The target is DauA, an acyl carrier protein of anthracycline biosynthesis in actinomycetes. The site is a mostly helical surface with adjoining loops, mixing charged and hydrophobic side chains.

Target sequence: MAELSLAELREIMRQSLGEDEVPDLADADTVTFEDLGLDSLAVLETVNHIERTYGVKLPEEELAEIRTPHSMLIFVNERLRAAV

Starting antibody Fv: VH: EVQLQQSGPELVQPGASVKISCKTSGYNFTGYLMHWVKQSHGKSLEWIGGINPENGNTSYKQSFKDKATLTVDKSSSTAYMELNSLTSEDSAVYYCATDVRFYWGQGTLVTVSA VL: DILLTQSPAILSVSPGERVSFSCRASQSIKESVHWFQQRINGSPRLLIEYAIFRASGIPSRFSGSGSGTDFTLTINSVESEDIADYYCQQLNDYPLTFGSGTKLEIK

A model of the two together, with the target as the first chain:
Amino acid sequence: MAELSLAELREIMRQSLGEDEVPDLADADTVTFEDLGLDSLAVLETVNHIERTYGVKLPEEELAEIRTPHSMLIFVNERLRAAV
Amino acid sequence: EVQLQQSGPELVQPGASVKISCKTSGYNFTGYLMHWVKQSHGKSLEWIGGINPENGNTSYKQSFKDKATLTVDKSSSTAYMELNSLTSEDSAVYYCATDVRFYWGQGTLVTVSA
Amino acid sequence: DILLTQSPAILSVSPGERVSFSCRASQSIKESVHWFQQRINGSPRLLIEYAIFRASGIPSRFSGSGSGTDFTLTINSVESEDIADYYCQQLNDYPLTFGSGTKLEIK
Repeated sequence: MAELSLAELREIMRQSLGEDEVPDLADADTVTFEDLGLDSLAVLETVNHIERTYGVKLPEEELAEIRTPHSMLIFVNERLRAAV
Repeated sequence: EVQLQQSGPELVQPGASVKISCKTSGYNFTGYLMHWVKQSHGKSLEWIGGINPENGNTSYKQSFKDKATLTVDKSSSTAYMELNSLTSEDSAVYYCATDVRFYWGQGTLVTVSA
Repeated sequence: DILLTQSPAILSVSPGERVSFSCRASQSIKESVHWFQQRINGSPRLLIEYAIFRASGIPSRFSGSGSGTDFTLTINSVESEDIADYYCQQLNDYPLTFGSGTKLEIK
């Protein structure tokens, strides 16, 4: 099972927004989903897409604290590594 | 504050076993994998394996499958690694490290001498 | 197993100089690279996660770049406290693997 890449996360976010592009994530440890234009529904759709694609469950309690693409990438990949 | 406190140095004879502890605090112990890493000669780093503390599931690098055994004690938030059938090639510093944010223990020196 | 090749083995620079550390993977690992600093007698310390993200508390003079197979850690203006060994680690596939390290010396 491949890990979720930053490029893959950007593509899933783009699909959740219904947009042609997502802004560049360079130096992105402080850039929030809100800064990128994703509301809570778009973030949830991103999570649901990841769960379907990788066949994993992402705990909702911990998702409440995930506000940046950087922290989402860390969170998801830890869960994927734990599932193997 | 996340802390990983490892047991002290071990001086052992060839053929013996050693069990290294890694006591954790400051985070949700069962929520994240624990990794173990060997550092030979203070230089090369080699992943030994990891354990999911929630369910005890382990994965190992193939070369360590018959050498290392990883366990946890949830009640004390402590991870363990047992190394068996020790040889001089097992002399190294051994680290525990969390999967998230990669906090590392201070290392445990194991010296195998005749 | 994914091989990470770090070069050079030793970098020797003066304070204030810019320095770059190279890490090359034997196959694509996307952005799944962490960088660690290890000072003499110390434990590894996370500097950069997923190729580009500075870990908490890491000074802004440290930055990371790259994707696929070629990755770079850069210190924009080296300070004496940066004397250490630097390692890359891939997290793309098990077994997790590390590069052999680059030693930074400061004159």

The structures and binding effects here may be plausible, but all are computed, not measured. Numbering is sequential along each chain. Binder residues are marked heavy or light, and all others are the target's. Each mutant is made from, and compared with, the best design so far, called the parent.

## Heavy V100I/light S32D

This mutant is predicted to bind more weakly than its parent, the starting design. Light Ser32 hydrogen bonds to Glu3 in the parent, while heavy Val100 has no steady contact. An aspartate could repel Glu3, but the mutant has no reliable pose, and the two mutations can't be separated.

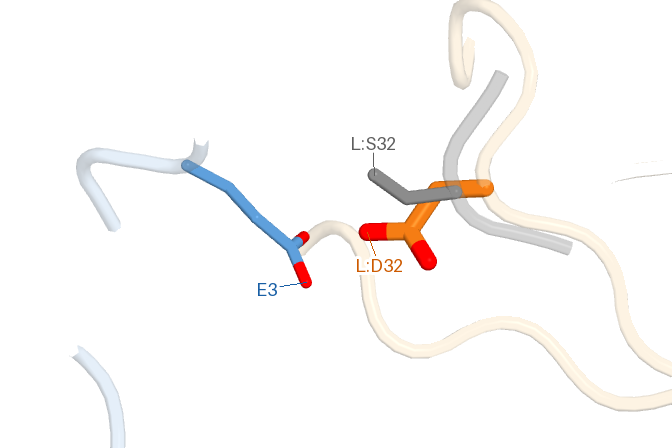
Light S32D beside target Glu3, with the old side chain gray, the new one orange and the target blue. Dashes in these pictures mark polar contacts in a single prediction; the text counts only contacts that most of the models share.

## Heavy L33D

Heavy L33D produces far looser predicted binding. The leucine rests against Arg81 and Ala82. An acid next to an arginine sounds attractive, yet no convincing complex emerges. Arginine also has a hydrocarbon stem, and nonpolar packing may be what counts here.

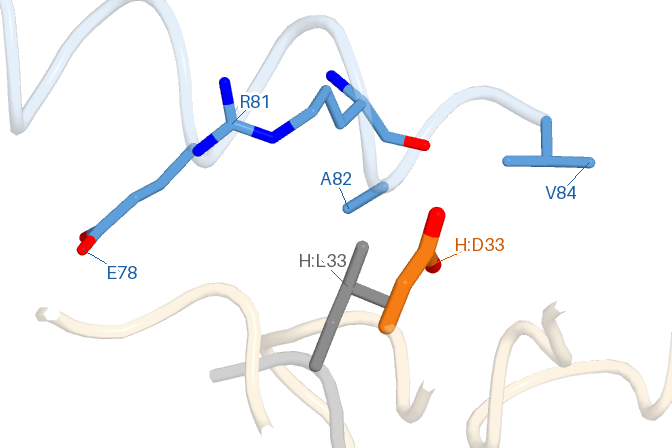
Heavy L33D with target Glu78, Arg81, Ala82 and Val84.

## Heavy L33R

Under heavy L33R, modelled binding is worse. The pose is uncertain, but this puts a long cation where leucine met Arg81 and Ala82. With both charges losing, the likely preference is for leucine's hydrophobic fit.

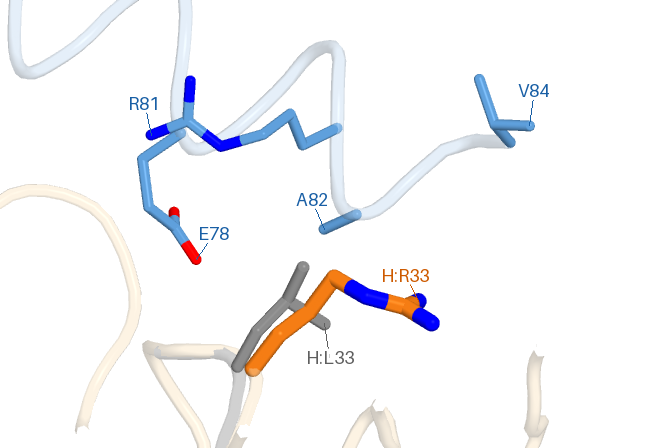
Heavy L33R overlaid on the parent's pose, near target Glu78, Arg81, Ala82 and Val84.

## Heavy G31N/light I52S

What heavy G31N/light I52S produces is far tighter predicted binding. In CDR-H1, heavy Gly31 only grazes Arg79. Asparagine lies against Pro59, hydrogen bonds to Glu61 and makes a backbone hydrogen bond to Arg79. Nearby, heavy Asn28 and heavy Tyr32 gain hydrogen bonds to Glu61 and Glu62 respectively, so neutral donors seem to suit this acidic patch.

In CDR-L2, light Ile52 brushes Leu6 and Leu25, whereas serine has no steady contact. Light Phe53 picks up Thr30, and light Tyr50 loses its packing with Asn77. The contacts point toward the asparagine, but neither mutation is tested alone. Both carry forward.

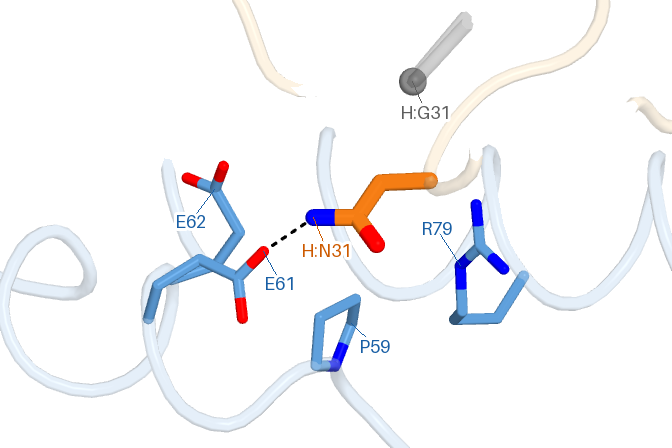
Heavy G31N with target Pro59, Glu61, Glu62 and Arg79.

## Light E49K

The computed verdict on light E49K is strongly detrimental. This framework glutamate sits against His70. Lysine instead forms a salt bridge with Glu65, in a different pose. A new ion pair apparently doesn't make up for leaving the original arrangement.

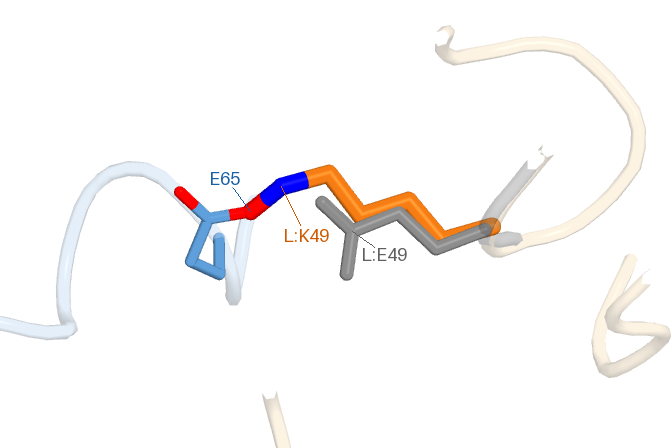
Light E49K and target Glu65, with the parent overlaid on the new pose.

## Heavy R101V/light E31F

This pair yields a binder expected to grip far less firmly. In the parent, heavy Arg101 skims Ile74 and Glu78, and light Glu31 leans on Ser5. Both mutations replace a charge with a hydrophobe, but those modest contacts don't explain so large a loss, and there is no trustworthy new pose.

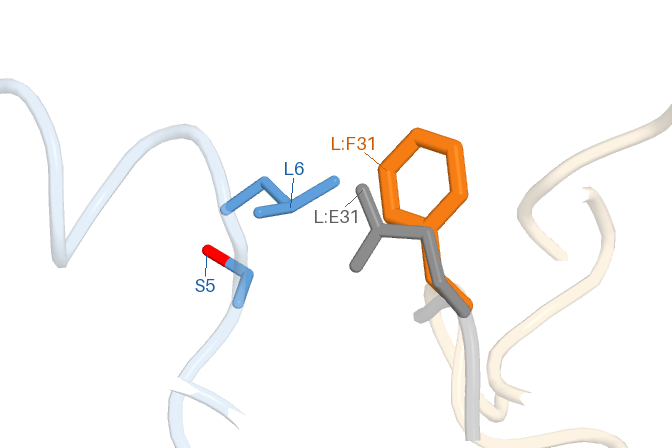
Light E31F overlaid on the parent's pose, near target Ser5 and Leu6.

## Light E31K

So, light E31K versus the parent: the mutant is predicted to bind far more weakly. The glutamate's contact is with Ser5, and the lysine can't be placed with confidence. Both mutants that remove this CDR-L1 acid do badly, suggesting it matters more than its packing reveals.

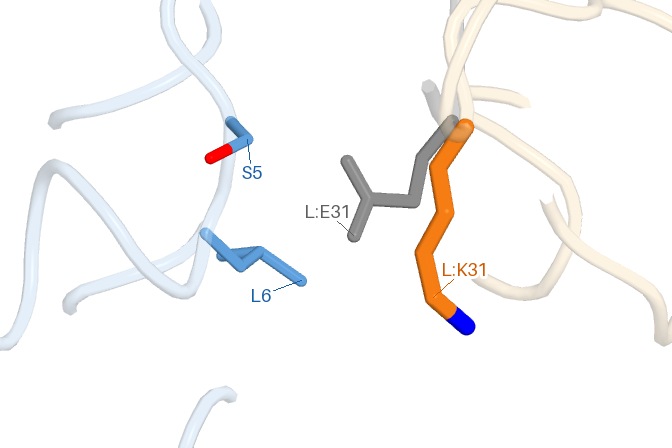
Light E31K overlaid on the parent's pose, near target Ser5 and Leu6.

## Heavy L33I/light S32R

Together these mutations produce far looser modelled binding. Isoleucine branches closer to the backbone than leucine and may fit Arg81 and Ala82 poorly. Arginine could pair with Glu3, but may be too bulky where serine made a hydrogen bond to it. No dependable pose results, and either mutation could be responsible.

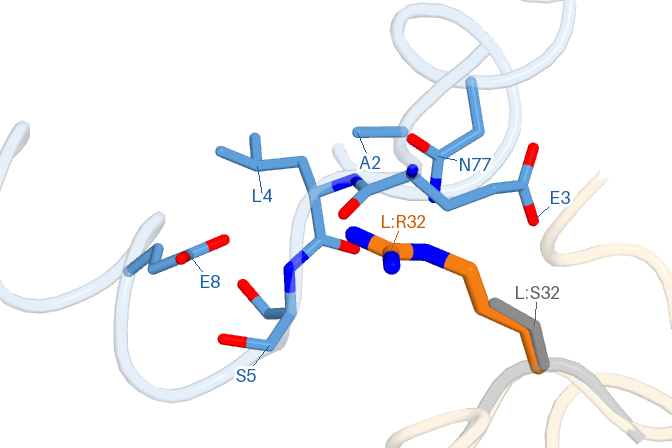
Light S32R overlaid on the parent's pose, near target Ala2 through Ser5, Glu8 and Asn77.

## Heavy V100P

Under heavy V100P, predicted binding is better. Valine at this CDR-H3 position hardly reaches Glu78, whereas proline nestles against Ile74, Phe75 and Glu78. Light Tyr50 regains its packing with Asn77, and heavy Asp99 loses a close like-charge approach to Glu78. The compact ring plausibly suits this partly hydrophobic helix face while restraining the loop. This mutant becomes the parent.

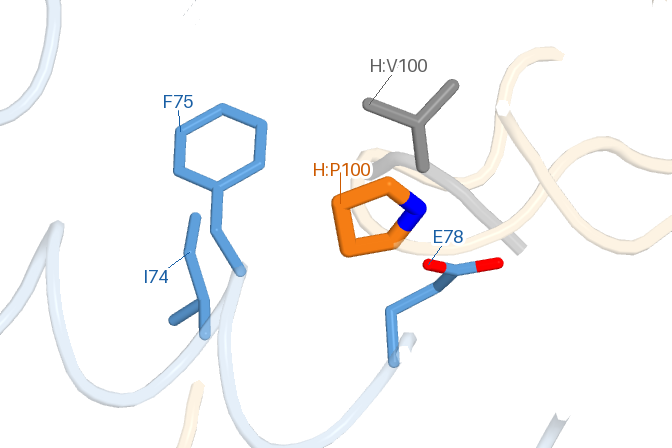
Heavy V100P with target Ile74, Phe75 and Glu78.

## Heavy D99H

What heavy D99H produces is far weaker computed binding. The aspartate lies against Glu78 and forms a salt bridge with Arg81, while histidine merely grazes Ala2. Hydrogen bonds from heavy Asn31 to Glu61 and from the heavy Leu33 backbone to Glu78 disappear, as does heavy Pro100's contact with Phe75. The salt bridge probably helps position both heavy loops.

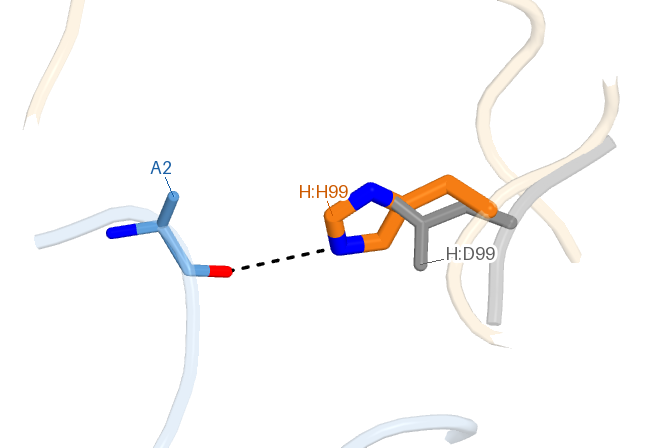
Heavy D99H and target Ala2, with the parent overlaid on the new pose.

## Heavy N52F/light L91W

The predicted verdict on this pair is strongly detrimental. Heavy Asn52 in CDR-H2 scarcely meets Ala82, and phenylalanine adds packing with Arg79 and Ala82. At light position 91 in CDR-L3, tryptophan contacts Arg81, as leucine does. However, heavy Tyr32 loses Glu78, and light Tyr50 loses its Asn77 packing and Arg81 hydrogen bond. Extra bulk at either position may displace more useful contacts.

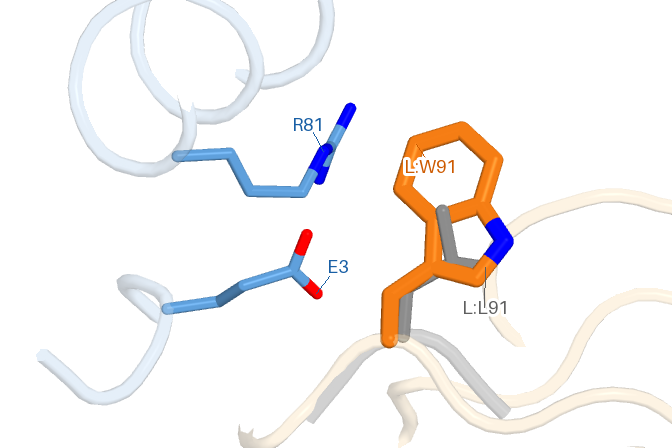
Light L91W with target Glu3 and Arg81.

## Heavy N31A/P100D

Heavy N31A/P100D yields a binder expected to hold on far less firmly. Alanine keeps the backbone hydrogen bond to Arg79 but gives up Pro59 and Glu61. Aspartate trades proline's packing for a negative charge close to Glu78. Heavy Asn52 gains a hydrogen bond to the Ala82 backbone, but heavy Tyr32 loses Phe75, and heavy Leu33 and heavy Asp99 lose contacts with Glu78. Both mutations plausibly contribute.

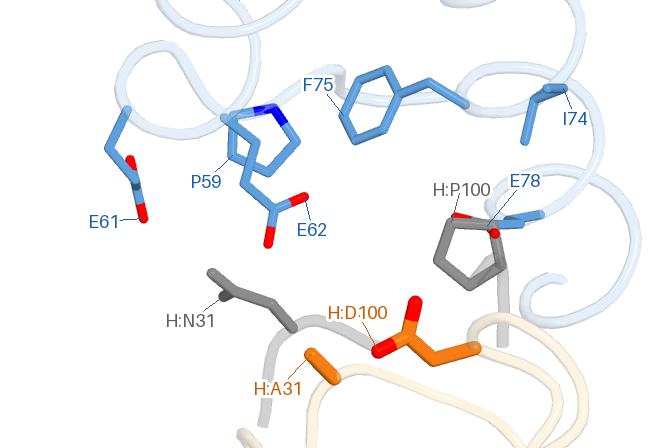
Heavy N31A/P100D with target Pro59, Glu61, Glu62, Ile74, Phe75 and Glu78.

## Heavy P100G

Against the parent, heavy P100G is modelled to bind more weakly. Proline's packing gives way to glancing contacts with Ile74, Glu78 and Arg81. Light Tyr50 also loses hydrogen bonds to Glu3 and Asn77, and light Phe53 loses Thr30. Glycine removes both nonpolar surface and rigidity, and either could matter.

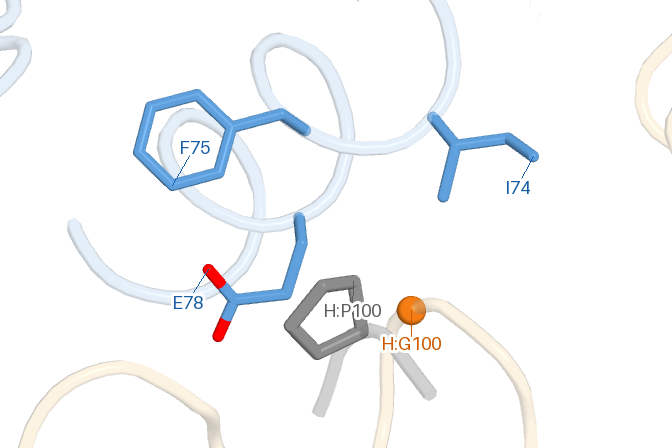
Heavy P100G with target Ile74, Phe75 and Glu78.

## Heavy D99S

Heavy D99S produces far looser predicted binding. Serine is small and polar, but can't replace the salt bridge to Arg81, and the mutant finds no well-defined pose. Since the larger histidine also loses, the missing negative charge is a likelier explanation than size.

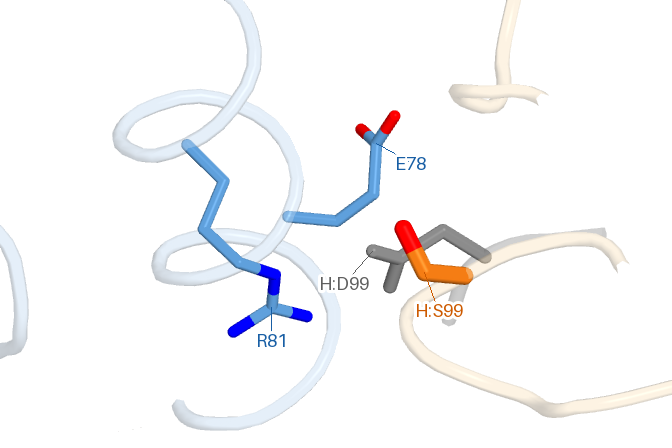
Heavy D99S overlaid on the parent's pose, near target Glu78 and Arg81.

## Light F53Y/N92H

Under light F53Y/N92H, computed binding is about the same. Light Phe53 touches Leu6, Asp29, Thr30 and His70, while tyrosine keeps only Asp29 and His70. Light Asn92 just brushes Ala2 and Glu3, while histidine hydrogen bonds to Glu3. Light Tyr50 lets go of Asn77. The gains and losses may cancel, and the parent stays.

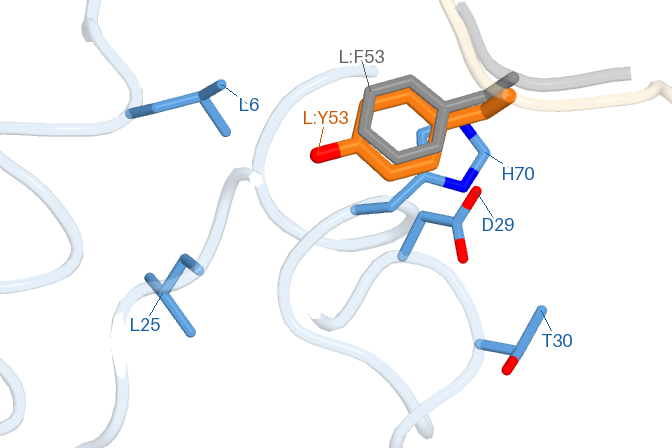
Light F53Y with target Leu6, Leu25, Asp29, Thr30 and His70.

## Heavy P100K

What heavy P100K produces is weaker predicted binding. Lysine forms salt bridges with Glu62 and Glu65 but abandons the packing against Ile74, Phe75 and Glu78. As in the mutant with aspartate here, heavy Asn52 gains a bond to the Ala82 backbone while other heavy residues lose contacts with Phe75 and Glu78. Exposed ion pairs compete with water and seem a poor trade for proline's fit.

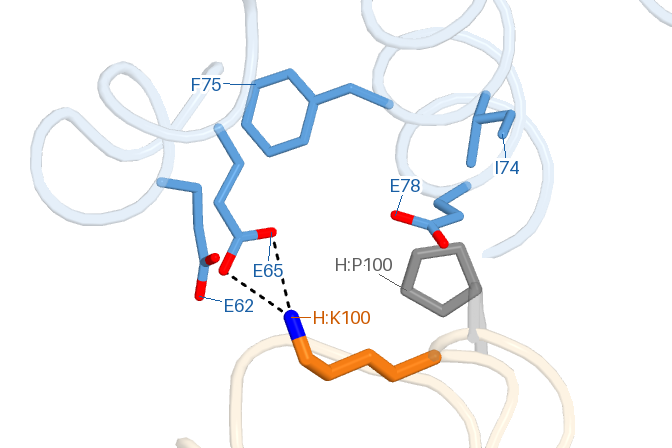
Heavy P100K with target Glu62, Glu65, Ile74, Phe75 and Glu78.

## The final design and what DauA wants

The best design carries heavy G31N/V100P and light I52S. It is predicted to bind far better than the start, with a confidently modelled interface.

Final sequence: VH: EVQLQQSGPELVQPGASVKISCKTSGYNFTNYLMHWVKQSHGKSLEWIGGINPENGNTSYKQSFKDKATLTVDKSSSTAYMELNSLTSEDSAVYYCATDPRFYWGQGTLVTVSA VL: DILLTQSPAILSVSPGERVSFSCRASQSIKESVHWFQQRINGSPRLLIEYASFRASGIPSRFSGSGSGTDFTLTINSVESEDIADYYCQQLNDYPLTFGSGTKLEIK

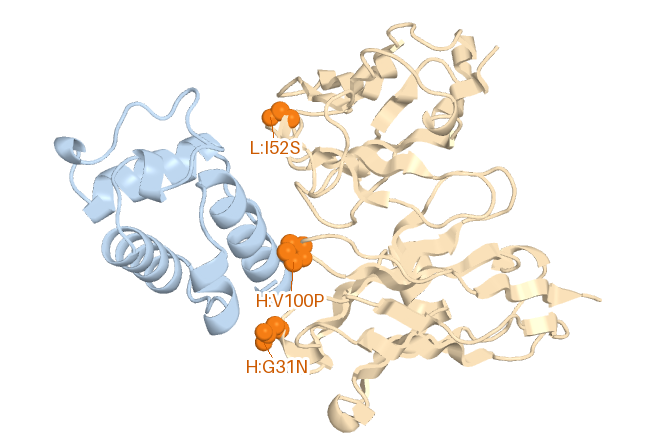
The final complex, with the target pale blue, the binder pale orange and the mutated side chains as orange spheres.

The predictions favor an interface centered on the target helix bearing Ile74, Phe75, Glu78 and Arg81. They call for aspartate at heavy 99 to pair with Arg81, leucine at heavy 33 to pack beside it, and proline at heavy 100 against the helix face. At the acidic Glu61 and Glu62 edge, they favor neutral hydrogen bond donors: heavy Asn28, Asn31 and Tyr32.

On the light chain, the favored design uses aromatics, with light Tyr50 along the helix, light Phe53 near Leu6 and His70, and light Tyr94 at Arg81 and Val84. It also keeps the small light Ser32 for Glu3, and glutamates at light 31 and 49.

The predictions argue against charging heavy 33 or 100, reversing those light chain acids or removing the acid at heavy 99, and more tentatively against crowding Arg81 and Ala82 with extra aromatics. Judge any new salt bridge or packing contact by what it displaces.